# Substitutions in a nanobody directed at a Vibrio CSD domain-containing protein

The nanobody covered a surface of the Vibrio CSD domain-containing protein formed mainly by β-strands rich in aromatic residues, together with neighbouring loops and a helical leucine.

Target sequence: MHRLKAQVTWFNQDKRFGFAVPDIVAVDVLINLNLLNTPELVLEVGDRVYVEFQQKDGAFYATNVIPL

Starting nanobody sequence: EVQLVESGGGLVQPGGSLTLSCAASGFTFIRYLMAWYRQAPGKKRELVAAILSDGDEYYMDSVKGRFTISRDNAKNSVYLQMNSLRAEDTAVYYCARLSLSSPGSASWGQGTLVTVSS

Predicted structure:
């Protein structure tokens, strides 16, 4: 399972989801904090994170997000 | 059955405009994040714009100020107004429904080709 450094590019605080882009892979990773069981985690645009993700049906979804 | 049907693609000159439309059916439209992605030959599919049911919008940097995403929840439709088109906007554009409640649950249309060329 690969963990990549990424930057949050968009985040909706009320819905607790957004997108991040890994530094080395030009893909948009969907982050849904409600599905990651991280009720205390808060993200905002510009935040640096480690992201783990998988591709399914042509889209990329985070399976883990760790603030830097 | 979820269906997403794109239309409005075509050949256009640089600096021109197009409006893409996506007609959605088979699901409760207002509960989903709707998006436009694009894929140019030899490149990975990339997110262009996304819109929530409350109207909150996201755009990739290269299209900000030129593209506008919108949705009509009464018509189960999402749109992409593309202005000031450039050669690098040439791609197949896909309408997508992205789940906020189920990981890995994306639905896609068949795509509509946009070609920006002299």
């Amino acid at each position: 399972m690969h963990r990549l450094k990424a930057q949050v590019t968009w985040f909706n605080q009320d819905k607790r989801f957004g997108f991040a882009v890994p530094d080395i892979v030009a893909v948009d990773v969907l982050i849904n904090l409600n599905l990651l069981n991280t009720p205390e985690l808060v993200l905002e645009v510009g935040d640096r994170v480690y992201v783990e993700f998988q591709q399914k049906d042509g889209a990329f979804y985070a399976t883990n997000v760790i603030p830097l | 059955e979820v269906q997403l049907v794109e239309s409005g693609g075509g050949l256009v000159q640089p600096g021109g405009s197009l409006t893409l439309s996506c007609a959605a059916s088979g699901f409760t439209f207002i509960r989903y994040l709707m998006a436009w992605y694009r894929q140019a030959p030899g490149k990975k599919r990339e997110l262009v714009a996304a819109i929530l049911s409350d109207g909150d919008e996201y755009y990739m940097d290269s299209v900000k100020g030129r593209f506008t995403i919108s949705r009509d929840n009464a018509k189960n439709s999402v749109y992409l107004q593309m202005n000031s088109l450039r050669a690098e906007d040439t791609a197949v554009y896909y309408c997508a429904r992205l789940s906020l409640s189920s990981p890995g649950s994306a639905s896609w249309g068949q795509g509509t080709l946009v070609t920006v060329s002299s």

Residues are numbered sequentially along each chain, not by an antibody scheme. All structures and binding outcomes were computed and would need experimental confirmation. Each step began from the best design so far, and its substitutions were carried forward only where stated.

## Step 1: D56→W

The binder was altered by D56→W in CDR2, and its predicted grip stayed about the same. Aspartate had hydrogen-bonded to target N12, whereas tryptophan lay against target W10 and N12. Binder L52 lost contact with those residues, binder S105 lost its backbone bond to target Y61, and binder L100 reached target L30. Gains and losses may have cancelled.

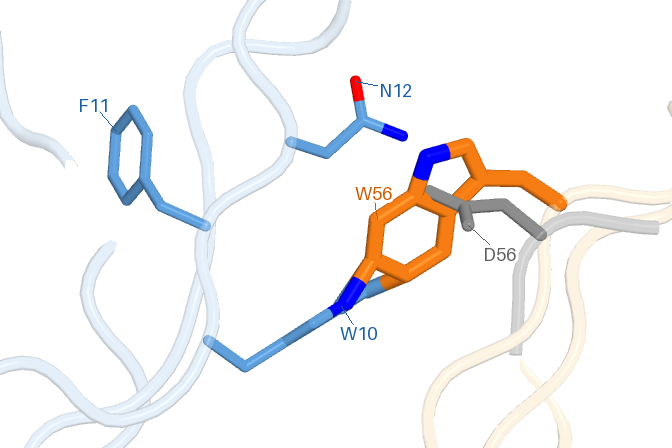
D56→W, with the old side chain gray, the new one orange, and target W10, F11 and N12 blue. In every panel, a dashed line is a polar contact in that particular model; the text counts only contacts that most of the models share.

## Step 2: D54→I/D56→T/S105→M

With D54→I/D56→T/S105→M applied, the starting design remained the better predicted binder. Originally, D54 and D56 in CDR2 had grazed target K15 and hydrogen-bonded to target N12, respectively, and the S105 backbone in CDR3 had bonded to target Y61. The variant could not be placed reliably, so its contacts offered no explanation.

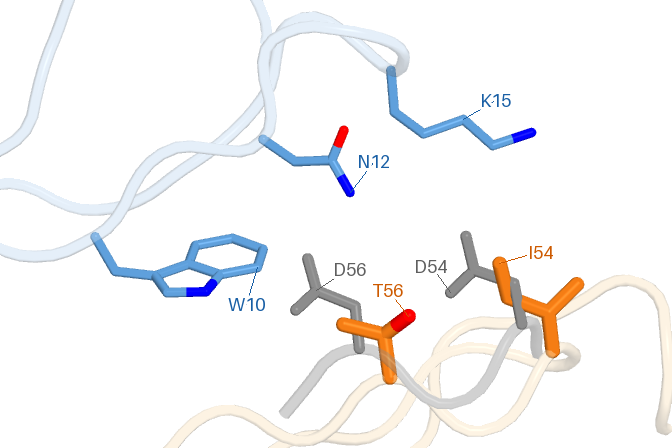
D54→I/D56→T near target W10, N12 and K15.

## Step 3: Y58→M

Evaluation of Y58→M in CDR2 predicted stronger binding, and the substitution was carried forward. Methionine kept tyrosine's contacts with target W10 and F19 but gave up target T9. Binder D54 gained a salt bridge to target K15 and binder L100 met target L30, while binder L52 left target N12. A flexible, unbranched side chain may have fitted the aromatic patch better than a rigid ring.

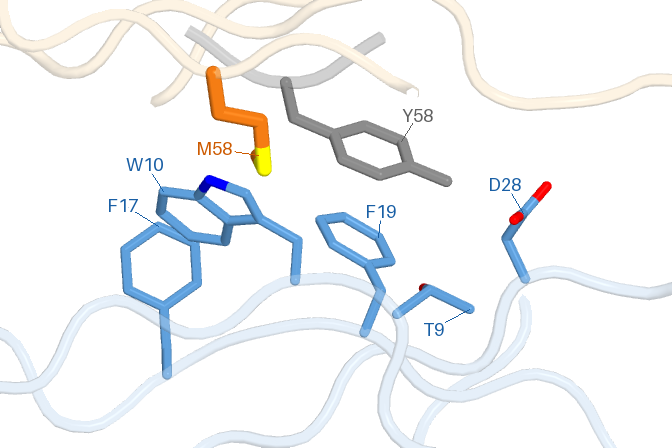
Y58→M beside target T9, W10 and F19.

## Step 4: L100→K

Altering CDR3 by L100→K greatly loosened the predicted grip. Leucine had rested on target F17 and L30, with its backbone hydrogen-bonded to target N32. No dependable binding arrangement emerged for lysine, plausibly because burying a charge on this nonpolar patch is costly.

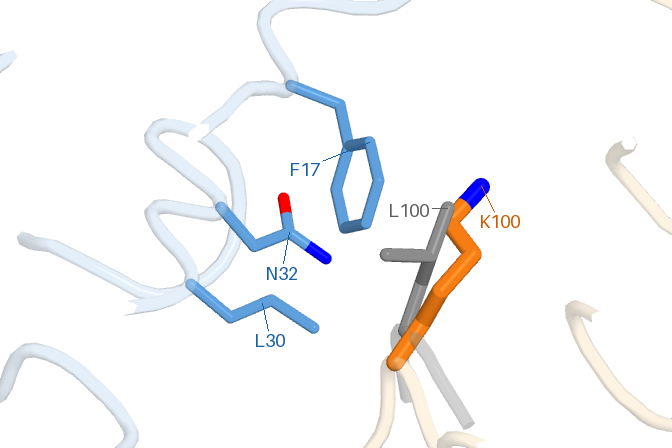
L100→K near target F17, L30 and N32.

## Step 5: L100→G

With L100→G in place, the best design so far was predicted to be much the better binder. The variant's position on the target was uncertain. Glycine could in principle retain the backbone bond to target N32, so lost packing against target F17 and L30, or added loop mobility, was a likelier cause.

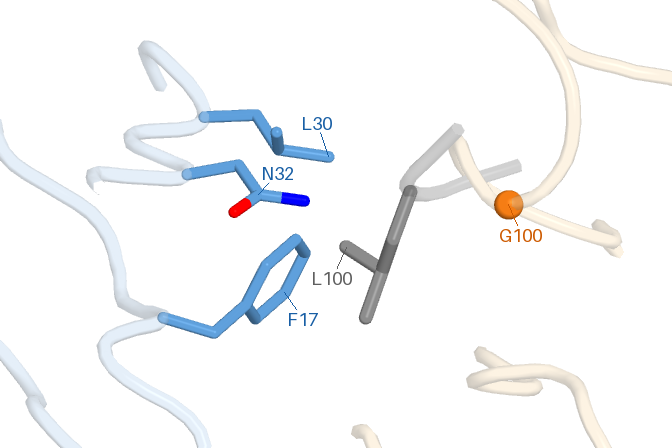
L100→G near target F17, L30 and N32.

## Step 6: M58→I

The M58→I variant was computed to bind more weakly than the best design so far. Isoleucine kept target W10 but touched target F17 instead of F19, and binder L33 lost its own contact with F17. Branching near the backbone may have prevented the fit that methionine achieved.

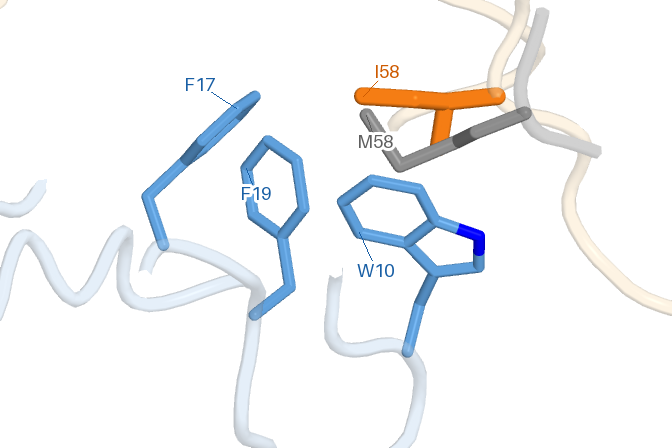
M58→I beside target W10, F17 and F19.

## Step 7: M58→V

The binder was altered by M58→V, which loosened its modelled grip. Valine still touched target W10 and F19, so the contacts alone did not explain the decline. Like isoleucine, it is β-branched and lacks methionine's reach.

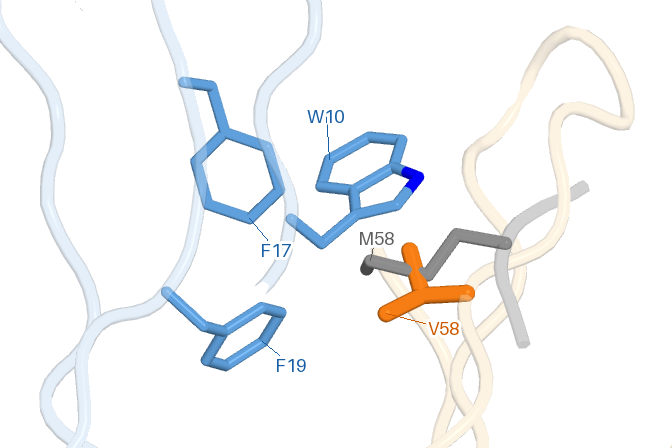
M58→V beside target W10, F17 and F19.

## Step 8: L52→G/M58→Y/P103→D

When L52→G/M58→Y/P103→D was introduced, the best design so far remained the stronger predicted binder. Glycine lost leucine's contacts with target K15 and F17, while tyrosine added packing and a hydrogen bond at target T9. In CDR3, aspartate traded proline's contacts with target L35 and Y61 for a backbone bond to target K56. The effects were not separable, although tyrosine had already ranked below methionine in step 3.

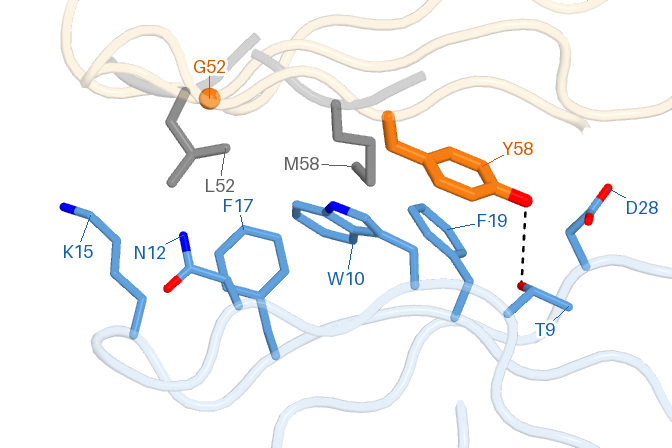
L52→G/M58→Y with target T9, W10, K15, F17 and F19.

## Step 9: P103→V

On evaluation, P103→V was predicted to bind about as strongly as the best design so far. Proline had leaned on target L35 and Y61, whereas valine only brushed target K56 and Y61. Close packing from this position therefore appeared dispensable.

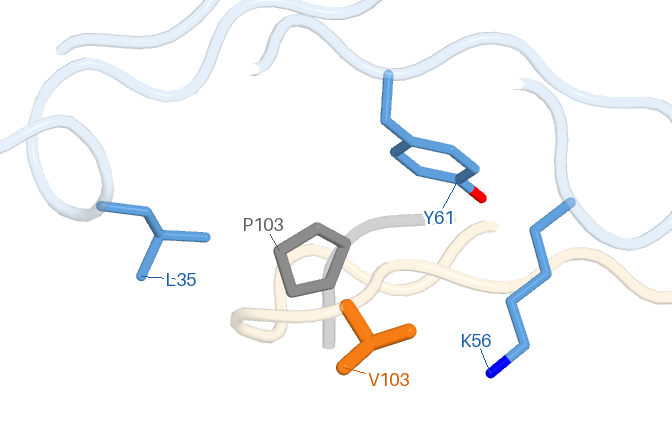
P103→V near target L35, K56 and Y61.

## Step 10: L33→Y

Changing CDR1 by L33→Y sharply loosened the computed grip. Leucine had sat against target F17, and the tyrosine variant gave no trustworthy complex. The larger ring may have crowded a site also approached by binder L52 and L100.

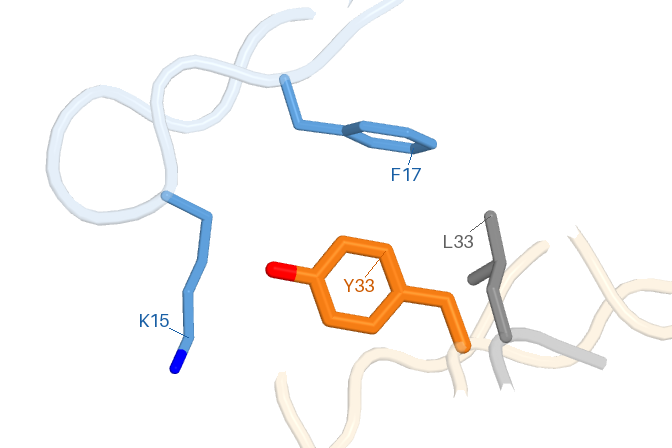
L33→Y near target K15 and F17.

## Step 11: S105→G

With S105→G applied, the best design so far was greatly outperformed in predicted binding, and the substitution was carried forward. Serine had only grazed target D57, whereas glycine formed a backbone hydrogen bond to it. Binder A106 also settled against D57, and the backbone of binder G104 bonded to target Y61. Glycine's conformational freedom probably let CDR3 lie closer to the target.

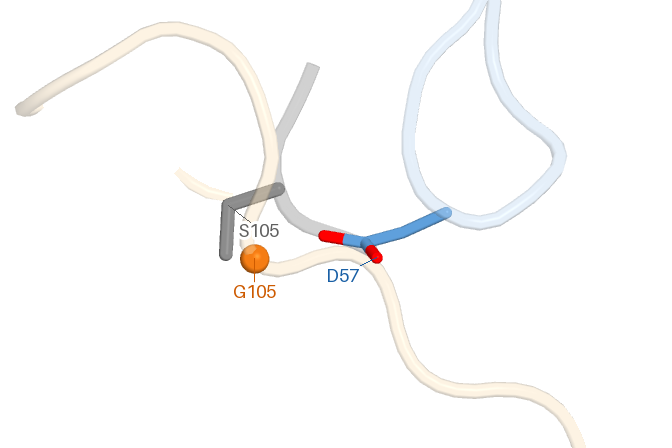
S105→G beside target D57.

## Step 12: L100→F/S102→G/G105→F

Evaluation of L100→F/S102→G/G105→F predicted weaker binding. F100 spread onto target I31, N32, L35 and Y61 but lost the backbone bond to N32, and G102 gave up a glancing contact with target L35. F105 added packing against target K56 and Y61. Backbone bonding to Y61 shifted from binder G104 to binder S99 and F105. Broader contact did not help, and no single substitution could be blamed.

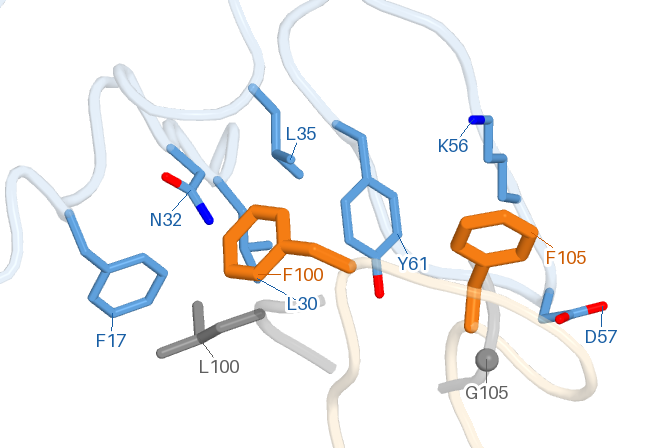
L100→F/G105→F with target F17, L30, N32, K56 and Y61.

## Step 13: D56→L/S102→P/G104→L

The binder was altered by D56→L/S102→P/G104→L, which tightened its predicted grip, and all three were carried forward. L56 replaced the hydrogen bond to target N12 with packing against target W10, N12 and K15. P102 rested on target L35, which serine had only skimmed, and L104 covered target L35 and Y61.

The backbone bonds also rearranged: target Y61 now paired with binder S99 and G105 instead of position 104, and target D57 with binder A106 instead of G105. Added nonpolar burial may explain the gain, but no substitution was tested alone.

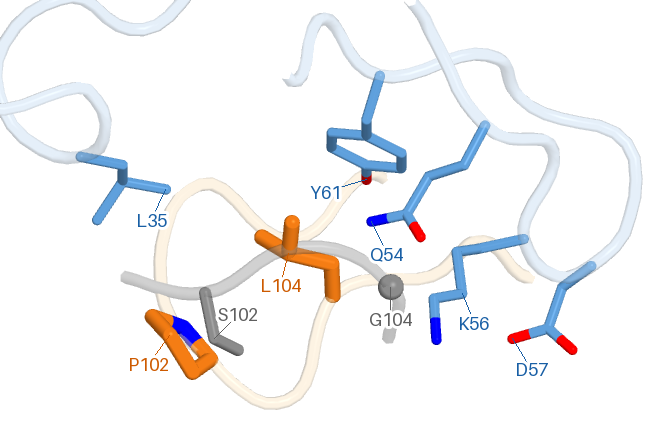
S102→P/G104→L with target L35, D57 and Y61.

## Step 14: L104→Y

With L104→Y in place, the best design so far remained the better modelled binder. Tyrosine still contacted target L35 and Y61, and binder S101 reached L35, but binder S99 lost its backbone bond to Y61. The bulkier ring may have shifted the loop.

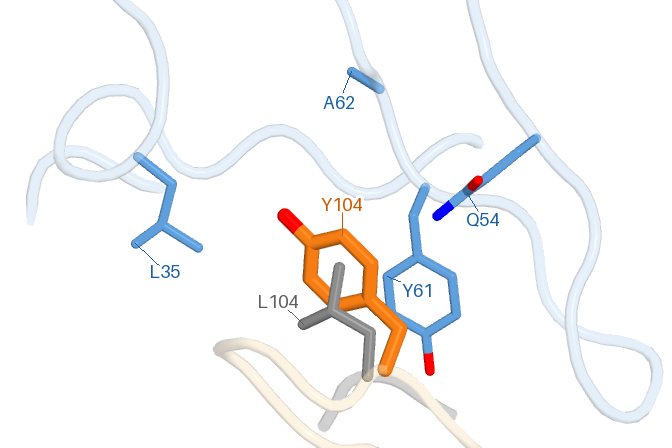
L104→Y beside target L35, Q54 and Y61.

## Step 15: G105→Y

The G105→Y variant was predicted to bind more weakly than the best design so far. Tyrosine kept the backbone bond to target Y61 without adding packing, and binder S99 lost its bond to that residue. This was consistent with a loop that fitted best without a side chain here.

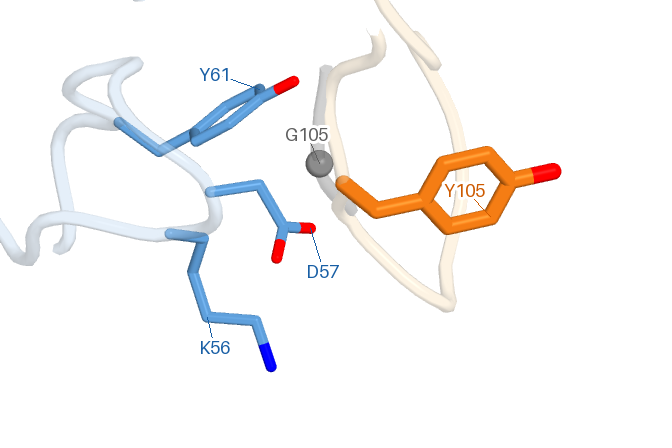
G105→Y near target K56, D57 and Y61.

## Step 16: Y59→K/S99→D/L100→I

Altering the binder by Y59→K/S99→D/L100→I loosened its expected grip. K59 in CDR2 lost tyrosine's marginal contact with target W10. D99 kept the backbone bond to target Y61, and I100 kept leucine's interactions with target F17, L30 and N32. The nearly unchanged contacts left the decline unexplained.

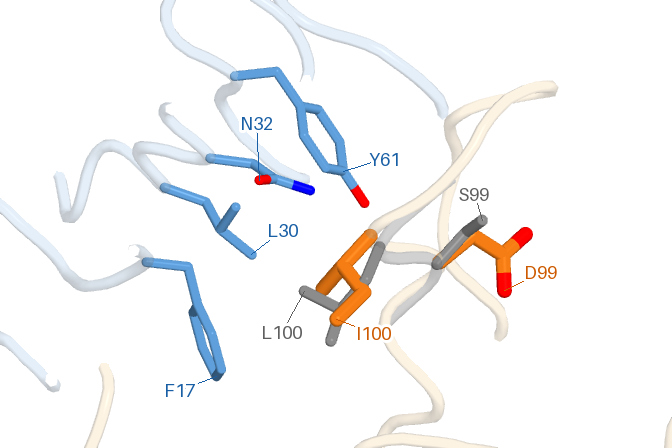
S99→D/L100→I with target F17, L30, N32 and Y61.

## Step 17: L56→F

When L56→F was introduced, the best design so far stayed ahead in predicted binding. Leucine had nestled against target W10, N12 and K15, whereas phenylalanine only grazed N12. Its rigid ring apparently could not reproduce that fit.

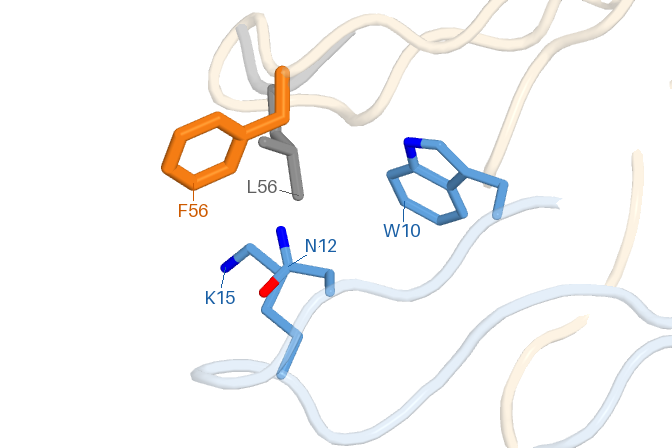
L56→F near target W10, N12 and K15.

## The design with D56→L/Y58→M/S102→P/G104→L/S105→G

The design from step 13 ranked best overall. It was predicted to bind far more strongly than the starting nanobody, and its interface was modelled with confidence.

Final nanobody sequence: EVQLVESGGGLVQPGGSLTLSCAASGFTFIRYLMAWYRQAPGKKRELVAAILSDGLEMYMDSVKGRFTISRDNAKNSVYLQMNSLRAEDTAVYYCARLSLSPPLGASWGQGTLVTVSS

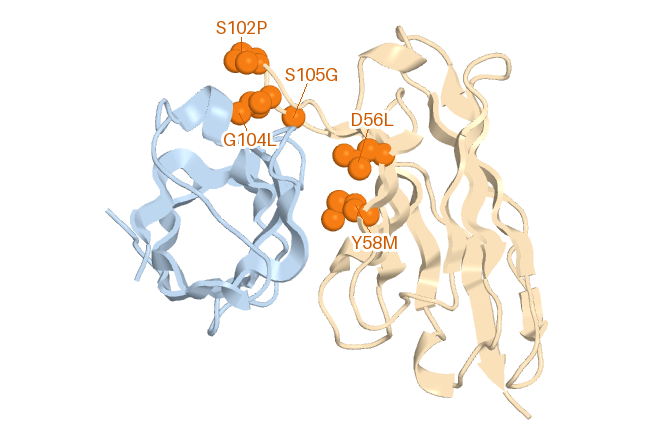
The whole final complex, with the target pale blue, the binder pale orange and side chains that differ from the start as orange spheres.

## What the predictions favored

The predictions favored aliphatic side chains over the target's aromatic W10, F17 and F19: leucine at binder positions 33 and 100, and unbranched methionine at 58. Binder L52 and L56 shared this patch, and binder D54 paired with target K15. Binder framework residues L47, on target F19 and D28, and W108, on target D57 to A59, also formed part of the interface but were never varied.

In CDR3, the favored arrangement combined glycine at 105, backbone hydrogen bonds to target N32, D57 and Y61, and nonpolar cover of target L35 by binder P102 and L104. The predictions argued most strongly against lysine or glycine at binder position 100 and tyrosine at 33. They also disfavored isoleucine or valine at 58, phenylalanine at 56, and tyrosine at 58, 104 or 105.